Q: How does a nanobody cover greasy helix surfaces and aromatic loop residues while accommodating the charged side chains beside them? That is the problem posed by this site on 50S ribosomal protein L29.

The target sequence is: MQIKTNELIEILKNSRTHSLERIKALEINLFKYKQLNTKPPQQLTERIAKHKKKIKTIITLEDELKQSNQENWKF

The starting nanobody is: QLQLVESGGGLVQAGGSMRLSCAASGSIEYDLMGWHRQAPGKQRELVAAIIVDSAMYDDSVKGRFTISRDNTKNTVYLQMNSLKVEDTAVYYCARKEIALPDIAYWGQGTQVTVSS

Folding the sequences together gives this model.
Amino acid sequence: MQIKTNELIEILKNSRTHSLERIKALEINLFKYKQLNTKPPQQLTERIAKHKKKIKTIITLEDELKQSNQENWKF
Amino acid sequence: QLQLVESGGGLVQAGGSMRLSCAASGSIEYDLMGWHRQAPGKQRELVAAIIVDSAMYDDSVKGRFTISRDNTKNTVYLQMNSLKVEDTAVYYCARKEIALPDIAYWGQGTQVTVSS
Repeated sequence: MQIKTNELIEILKNSRTHSLERIKALEINLFKYKQLNTKPPQQLTERIAKHKKKIKTIITLEDELKQSNQENWKF
Repeated sequence: QLQLVESGGGLVQAGGSMRLSCAASGSIEYDLMGWHRQAPGKQRELVAAIIVDSAMYDDSVKGRFTISRDNTKNTVYLQMNSLKVEDTAVYYCARKEIALPDIAYWGQGTQVTVSS
């Protein structure tokens, strides 16, 4: 199989969008713990942090791909 | 420079499973990682690739093979299930930096032999 630059950008964009929606849902749950003045589960905060790191990585890669001007990748 | 070392190959009966590992000597977090294979008398072919946590597969292995990575161990895996005799090949781990799209790094290869 051959990997095209625009397909790679679209795969990354879809992954980033999914992670953003996951963060939004998890942050709603985090806010409920804050309103009740209770500690949120550590797993909840770790999942949010993981998605945020993933999004930052994806944004960096999308920017590099857009600057490369290559239509097809030899891999 | 960066080294890729494959392991996990060997002999397995058709219908069986095998897991290949590719250990990198440095961070692979930002890289396009993949598994290629070369059967006797054939050209090397890309069968699976992963970027971040998004995987891509050749139609010949889709549904049977799973590529994954563990960035804390700088390791990429290929889980191969429902193996067929035609999967017999030398399997190579490959790395490509997005910023350097004309350059690829290769491991030494690991033999996978599927017997009927």

A: Its CDR2 meets target Leu8, Leu12 and Lys54, while CDR1 and CDR3 converge on target Trp73 and Phe75. Numbering is sequential along each chain, not by an antibody scheme. However plausible, these structures and binding effects are computed, not measured.

Q: What does Met33Glu/Ile98Leu do? Binder Met33 grazes target Phe75, and Ile98 rests against target Leu61, Glu64, Leu65 and Trp73.

A: It brings a predicted loss, so the start remains the template, the best design so far. Glu33 still grazes the ring, but Leu98 keeps only target Leu61 and Trp73. Either the reduced packing or the new charge could be responsible.

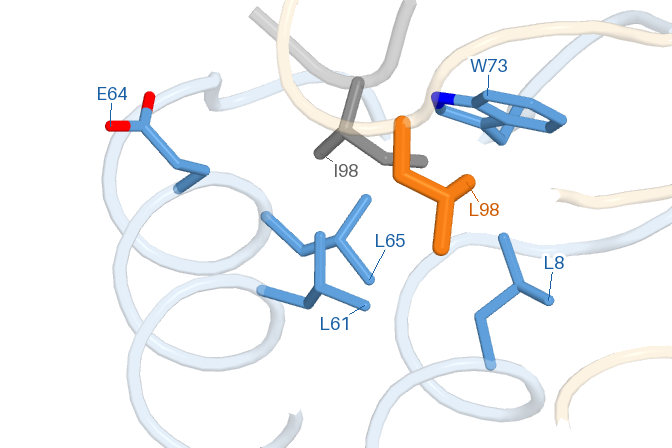
Ile98Leu near target Leu61, Glu64, Leu65 and Trp73, with the old side chain gray, the new one orange and target residues blue. Dashes in these pictures mark polar contacts in a single prediction; the text follows the consensus of the predictions, so the two can differ.

Q: And Ala99Lys in CDR3, where alanine only brushes target Glu64?

A: The predicted effect is positive, and Lys99 enters the template. It lies against target Glu64 and forms a salt bridge, so both reach and charge probably help.

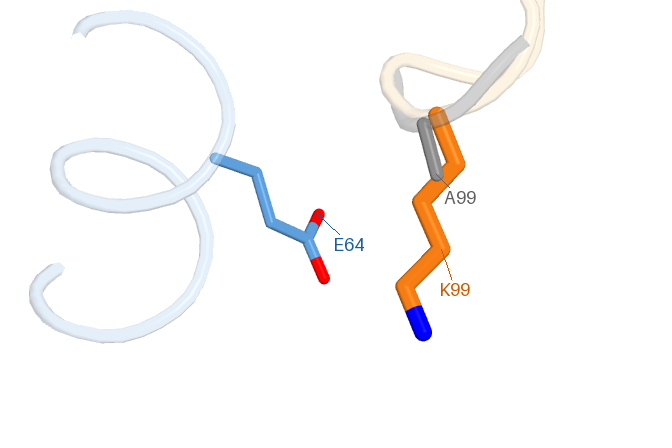
Ala99Lys beside target Glu64.

Q: What if Lys99Ser replaces that partner of target Glu64?

A: That is computed to be unfavorable. Short, neutral serine scarcely reaches the glutamate, and the missing packing and salt bridge are the likely cost.

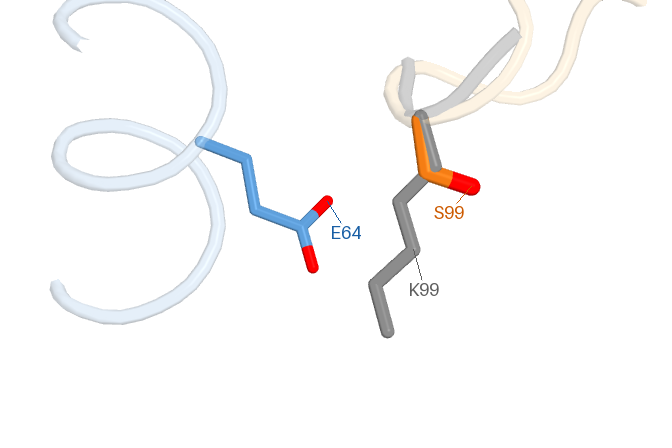
Lys99Ser beside target Glu64.

Q: How about Leu32Phe/Ile98Ala? In CDR1, Leu32 contacts target Leu8, Trp73 and Phe75, while Ile98 spans target Leu61, Glu64, Leu65 and Trp73.

A: The predicted loss is large. Phe32 trades target Phe75 for Leu61, and Ala98 retains only target Leu65. Hydrophobic fit probably suffers, though this variant cannot separate the two edits.

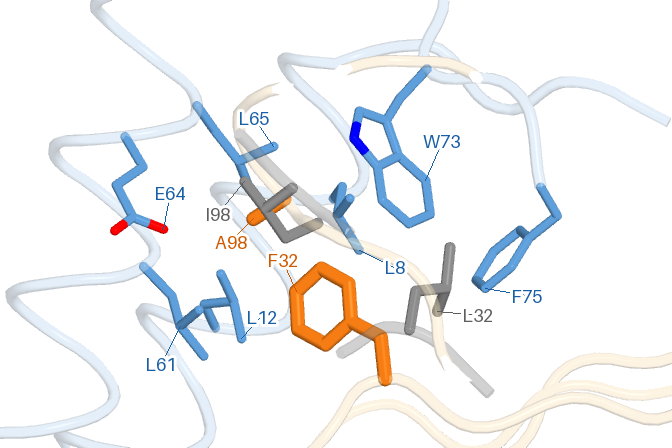
Leu32Phe/Ile98Ala among target Leu8, Leu61, Leu65, Trp73 and Phe75.

Q: Leu32Asn/Ile51Phe changes the same leucine along with CDR2's Ile51, which sits against target Leu8, Leu12 and Leu61. What follows?

A: The predicted effect is strongly negative. Asn32 makes little contact, and Phe51 shifts to target Ile3, Leu8, Trp73 and Phe75. A polar amide in greasy surroundings, a bulky ring, or both may disrupt the fit.

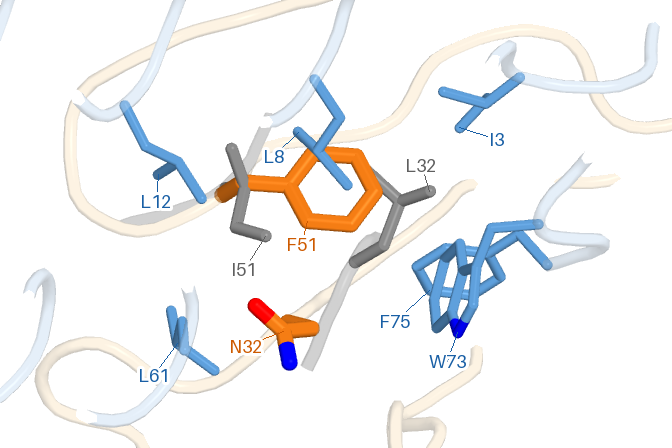
Leu32Asn/Ile51Phe among target Ile3, Leu8, Leu12, Leu61, Trp73 and Phe75.

Q: What about Asp31Ser/Glu97Arg, in CDR1 and CDR3? Neither old residue touches the target steadily.

A: This pair is computed to be favorable, and both edits join the template. Ser31 has no steady contact, and Arg97 merely skims target Trp73. Binder Glu29 gains a hydrogen bond to target Thr57 and binder Tyr30 reaches target Thr60, although binder Lys99 loses its salt bridge. The benefit may be indirect, through loop shape or overall charge.

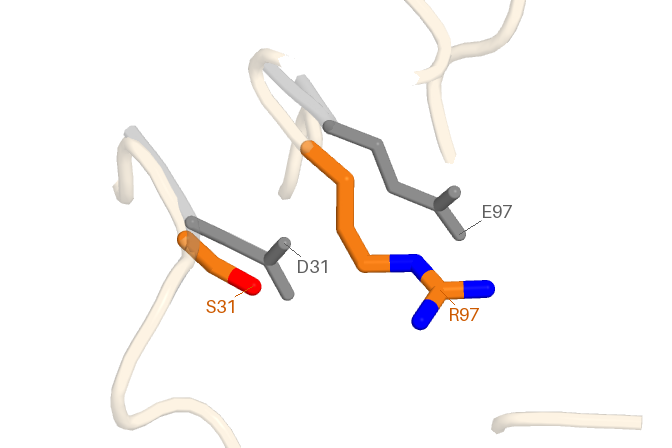
Asp31Ser/Glu97Arg, with no target residue close enough to be drawn.

Q: How does Met33Asn fare, given the methionine's faint contact with target Phe75?

A: It is computed to be neutral and is not kept. Asparagine touches that ring just as lightly, suggesting a peripheral position.

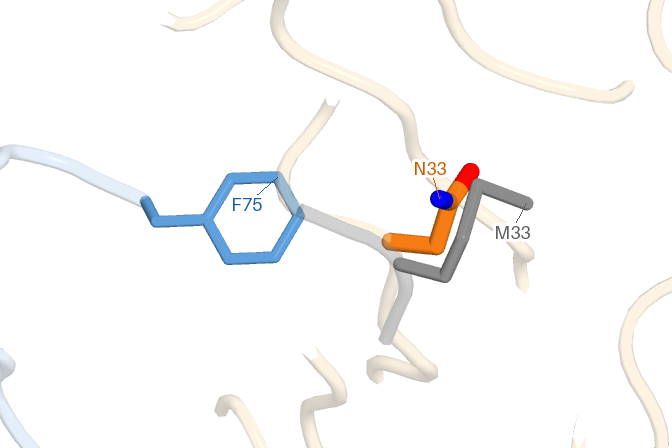
Met33Asn near target Phe75.

Q: And Ser54Ala, where the CDR2 serine skims target Ile11 and Ser15?

A: The predicted effect is negligible, so the template stands. Ala54 settles against target Ile11, but binder Ile51 loses target Leu8, perhaps an even exchange.

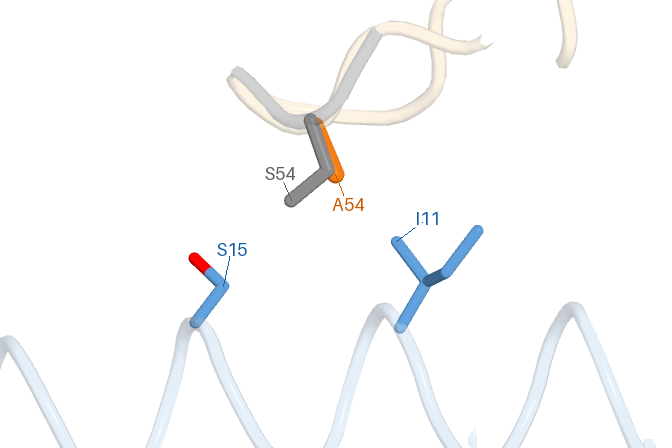
Ser54Ala near target Ile11 and Ser15.

Q: Binder Met56, also in CDR2, covers target Met1, Ile3, Leu8 and Ile11. What comes of Met56Leu?

A: Neither gain nor loss is predicted, and methionine stays. Leucine meets target Ile3, Glu7 and Ile11, so this patch seems to accept either hydrophobic shape.

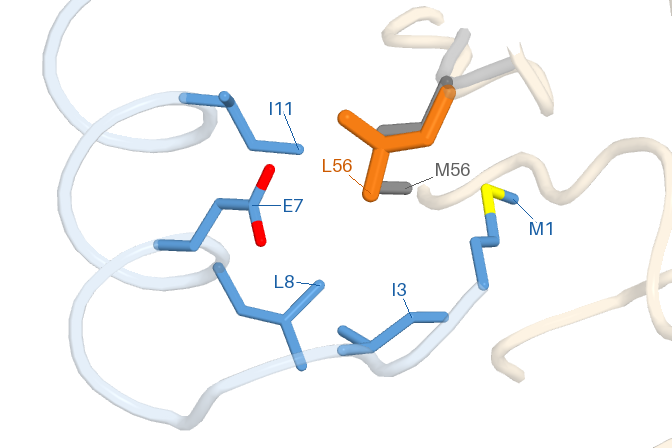
Met56Leu among target Met1, Ile3, Glu7, Leu8 and Ile11.

Q: Glu29Arg reverses the charge of the CDR1 residue that hydrogen-bonds to target Thr57. What happens?

A: Predicted binding is about the same, and the template is unchanged. Arg29 lies along target Lys53 and Thr57, where packing may offset repulsion from the lysine.

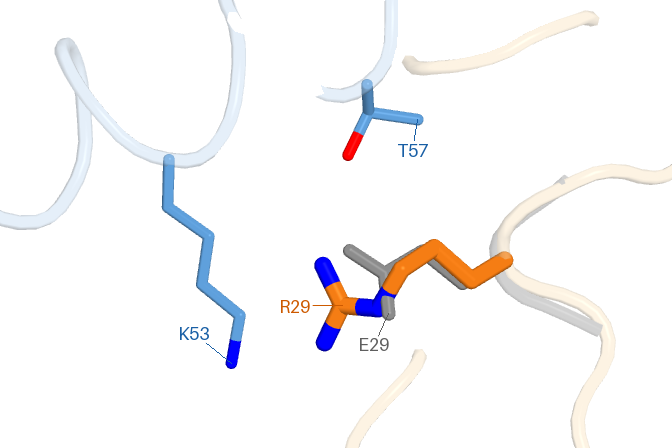
Glu29Arg beside target Lys53 and Thr57.

Q: And Tyr30Arg next door, replacing a ring that rests on target Thr57, Thr60 and Leu61?

A: The computed effect is neutral, so tyrosine remains. Arg30 only grazes those residues, and binder Glu29 loses its hydrogen bond. The contacts do not explain why this is tolerated.

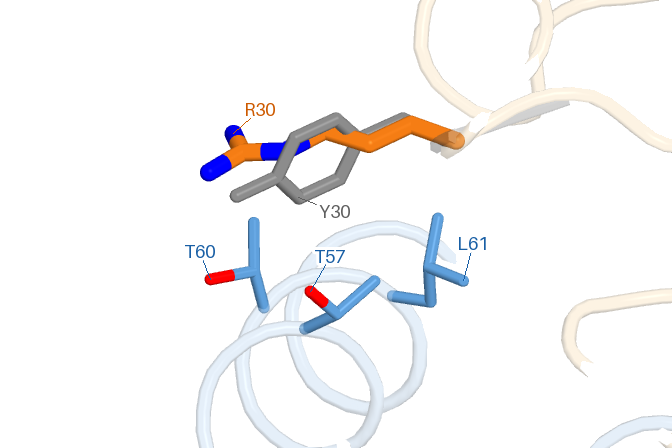
Tyr30Arg near target Thr57, Thr60 and Leu61.

Q: What of Ser54Gly/Ile98Ala? The serine brushes target Ile11 and Ser15, and the isoleucine covers target Leu61, Glu64, Leu65 and Trp73.

A: Little change is predicted, and neither edit is adopted. Both new residues make only faint contact, while new contacts elsewhere, including a backbone hydrogen bond between binder Leu46 and target Met1, may compensate. This casts suspicion on Leu32Phe in the earlier pair, though the template differed.

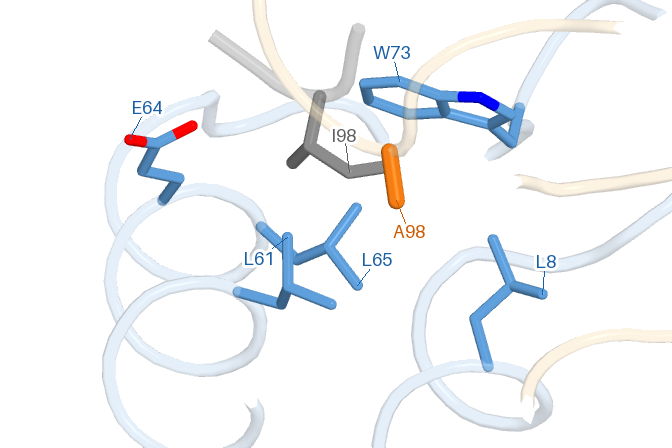
Ile98Ala near target Leu61, Glu64, Leu65 and Trp73.

Q: At the base of CDR3, Ala94 touches target Phe75. What does Ala94Ser do?

A: It yields a predicted gain and is carried into the template. Ser94 keeps the contact, and binder Ala104 and Trp106 now also close around target Phe75. Better enclosure of that ring is a plausible reason, as the hydroxyl shows no hydrogen bond to the target.

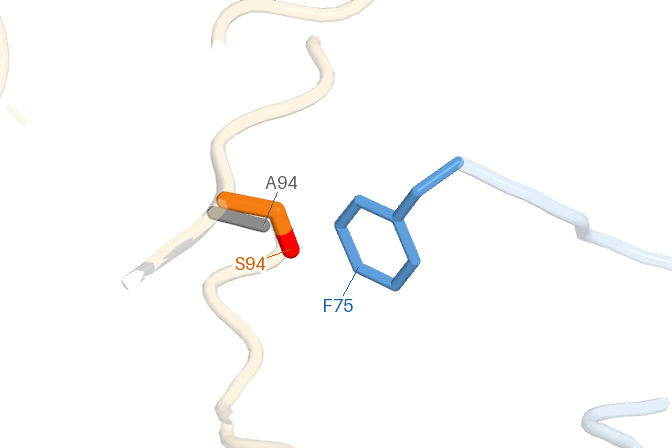
Ala94Ser beside target Phe75.

Q: And Glu29Asp, which shortens the side chain hydrogen-bonded to target Thr57?

A: It is computed to be strongly unfavorable. Asp29 hardly reaches target Lys53 or Thr57, and binder Leu32 and Leu46 both lose target Ile3. Other variants shed the hydrogen bond without penalty, so a wider shift in packing may matter more.

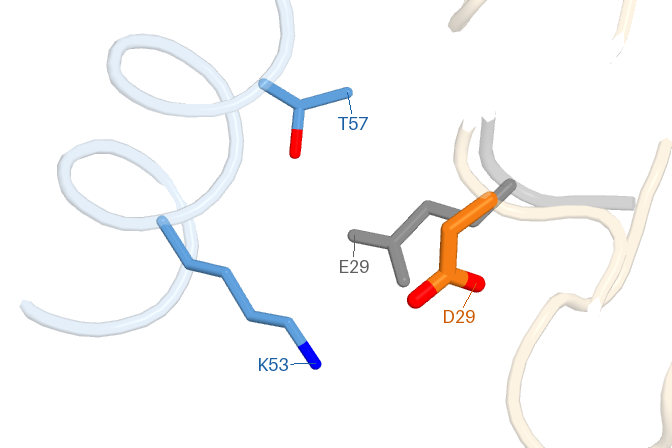
Glu29Asp near target Lys53 and Thr57.

Q: Binder Lys99 still leans on target Glu64. How does Lys99Ile compare?

A: The predicted effect is negative. Isoleucine contacts target Thr60 instead, which apparently does not replace a long, positive side chain beside the glutamate.

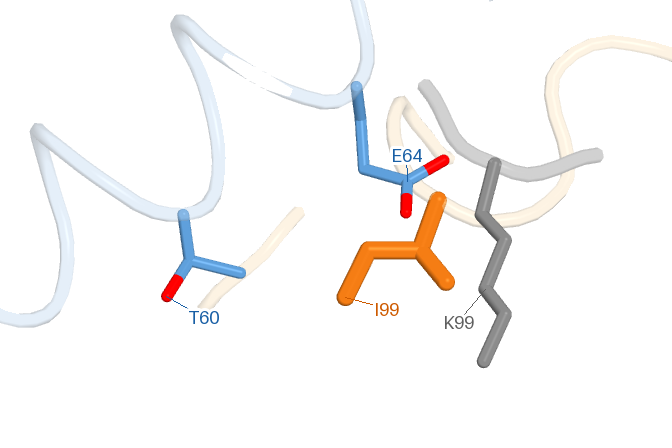
Lys99Ile near target Thr60 and Glu64.

Q: What about Tyr30Phe/Tyr57Asn? Tyr30 lies on target Thr57, Thr60 and Leu61, and CDR2's Tyr57 grazes target Met1.

A: The pair is computed to make no real difference and is not kept. The same contacts persist, suggesting that neither the hydroxyl at binder position 30 nor the ring at 57 is essential.

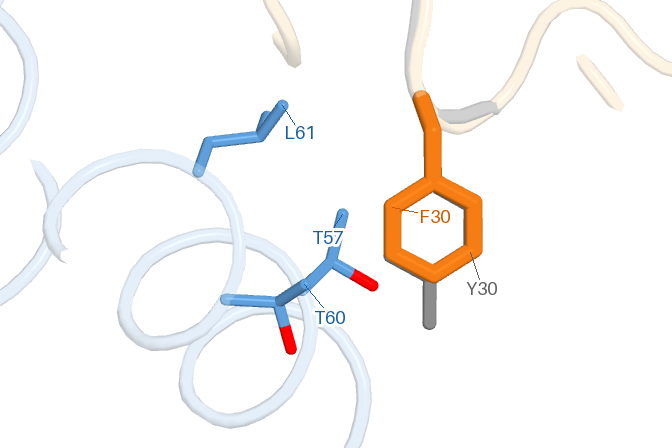
Tyr30Phe beside target Thr57, Thr60 and Leu61.

Q: What does Ile98Leu do alone, at the contact with target Leu61, Glu64, Leu65 and Trp73?

A: There is a predicted loss. Leucine keeps those partners, but CDR2 loses contacts with target Leu8, Leu12 and Ser15. Since alanine is tolerated here alongside Ser54Gly, leucine's different branching may be nudging the binder out of position.

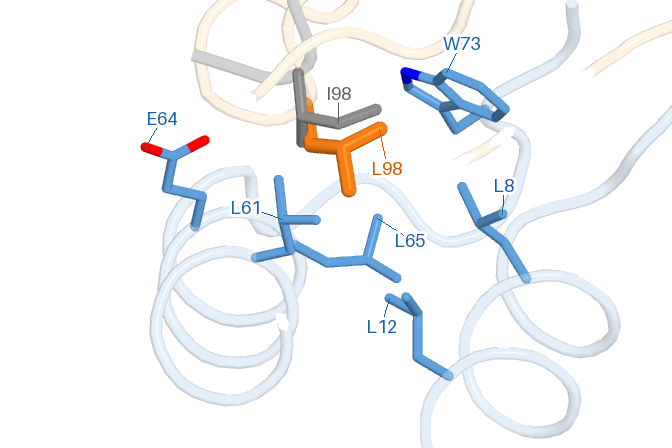
Ile98Leu among target Leu8, Leu12, Leu61, Glu64, Leu65 and Trp73.

Q: And Lys99Ser on this template, where lysine touches target Glu64 without a salt bridge?

A: It is again computed to be unfavorable. Serine just brushes the glutamate, and binder Ile98 loses its contact there too. Lysine's reach, and perhaps its charge, seem useful even without a close ion pair.

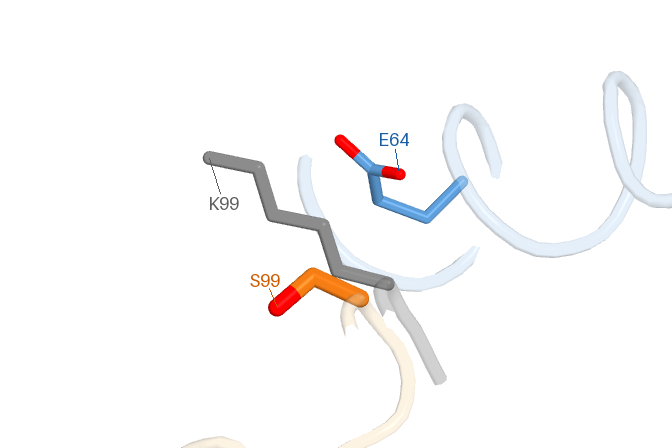
Lys99Ser near target Glu64.

Q: Which design is best overall?

A: The template carrying Asp31Ser/Ala94Ser/Glu97Arg/Ala99Lys, with a large predicted gain over the start and a confidently modelled interface.

Its sequence is: QLQLVESGGGLVQAGGSMRLSCAASGSIEYSLMGWHRQAPGKQRELVAAIIVDSAMYDDSVKGRFTISRDNTKNTVYLQMNSLKVEDTAVYYCSRKRIKLPDIAYWGQGTQVTVSS

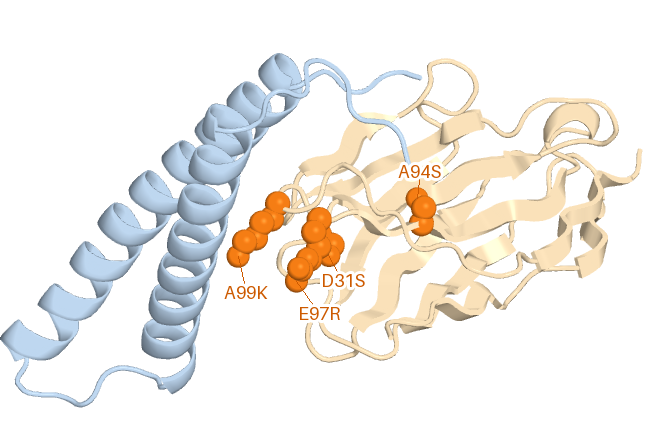
The final complex, with the target pale blue, the binder pale orange and side chains that differ from the start as orange spheres.

Q: What does this target want from a binder?

A: The predictions favor close, largely nonpolar packing. Binder Leu32, His36, Leu46, Ser94, Lys96, Ala104 and Trp106 surround target Phe75, while binder Ile51, Val52 and Ile98 cover the helical leucines. Around them, the predictions favor lysine at binder position 99, facing target Glu64, a long side chain at 29, and Ser31 with Arg97 as a pair. Binder Asp53 also bridges to target Lys54, though no variant tests it.

Binder positions 30, 33, 54, 56 and 57 appear to tolerate some change. The predictions argue against aspartate at 29, leucine at 98, serine or isoleucine at 99, and the paired edits Leu32Phe/Ile98Ala and Leu32Asn/Ile51Phe, which replace medium-sized aliphatic side chains at the center of the interface.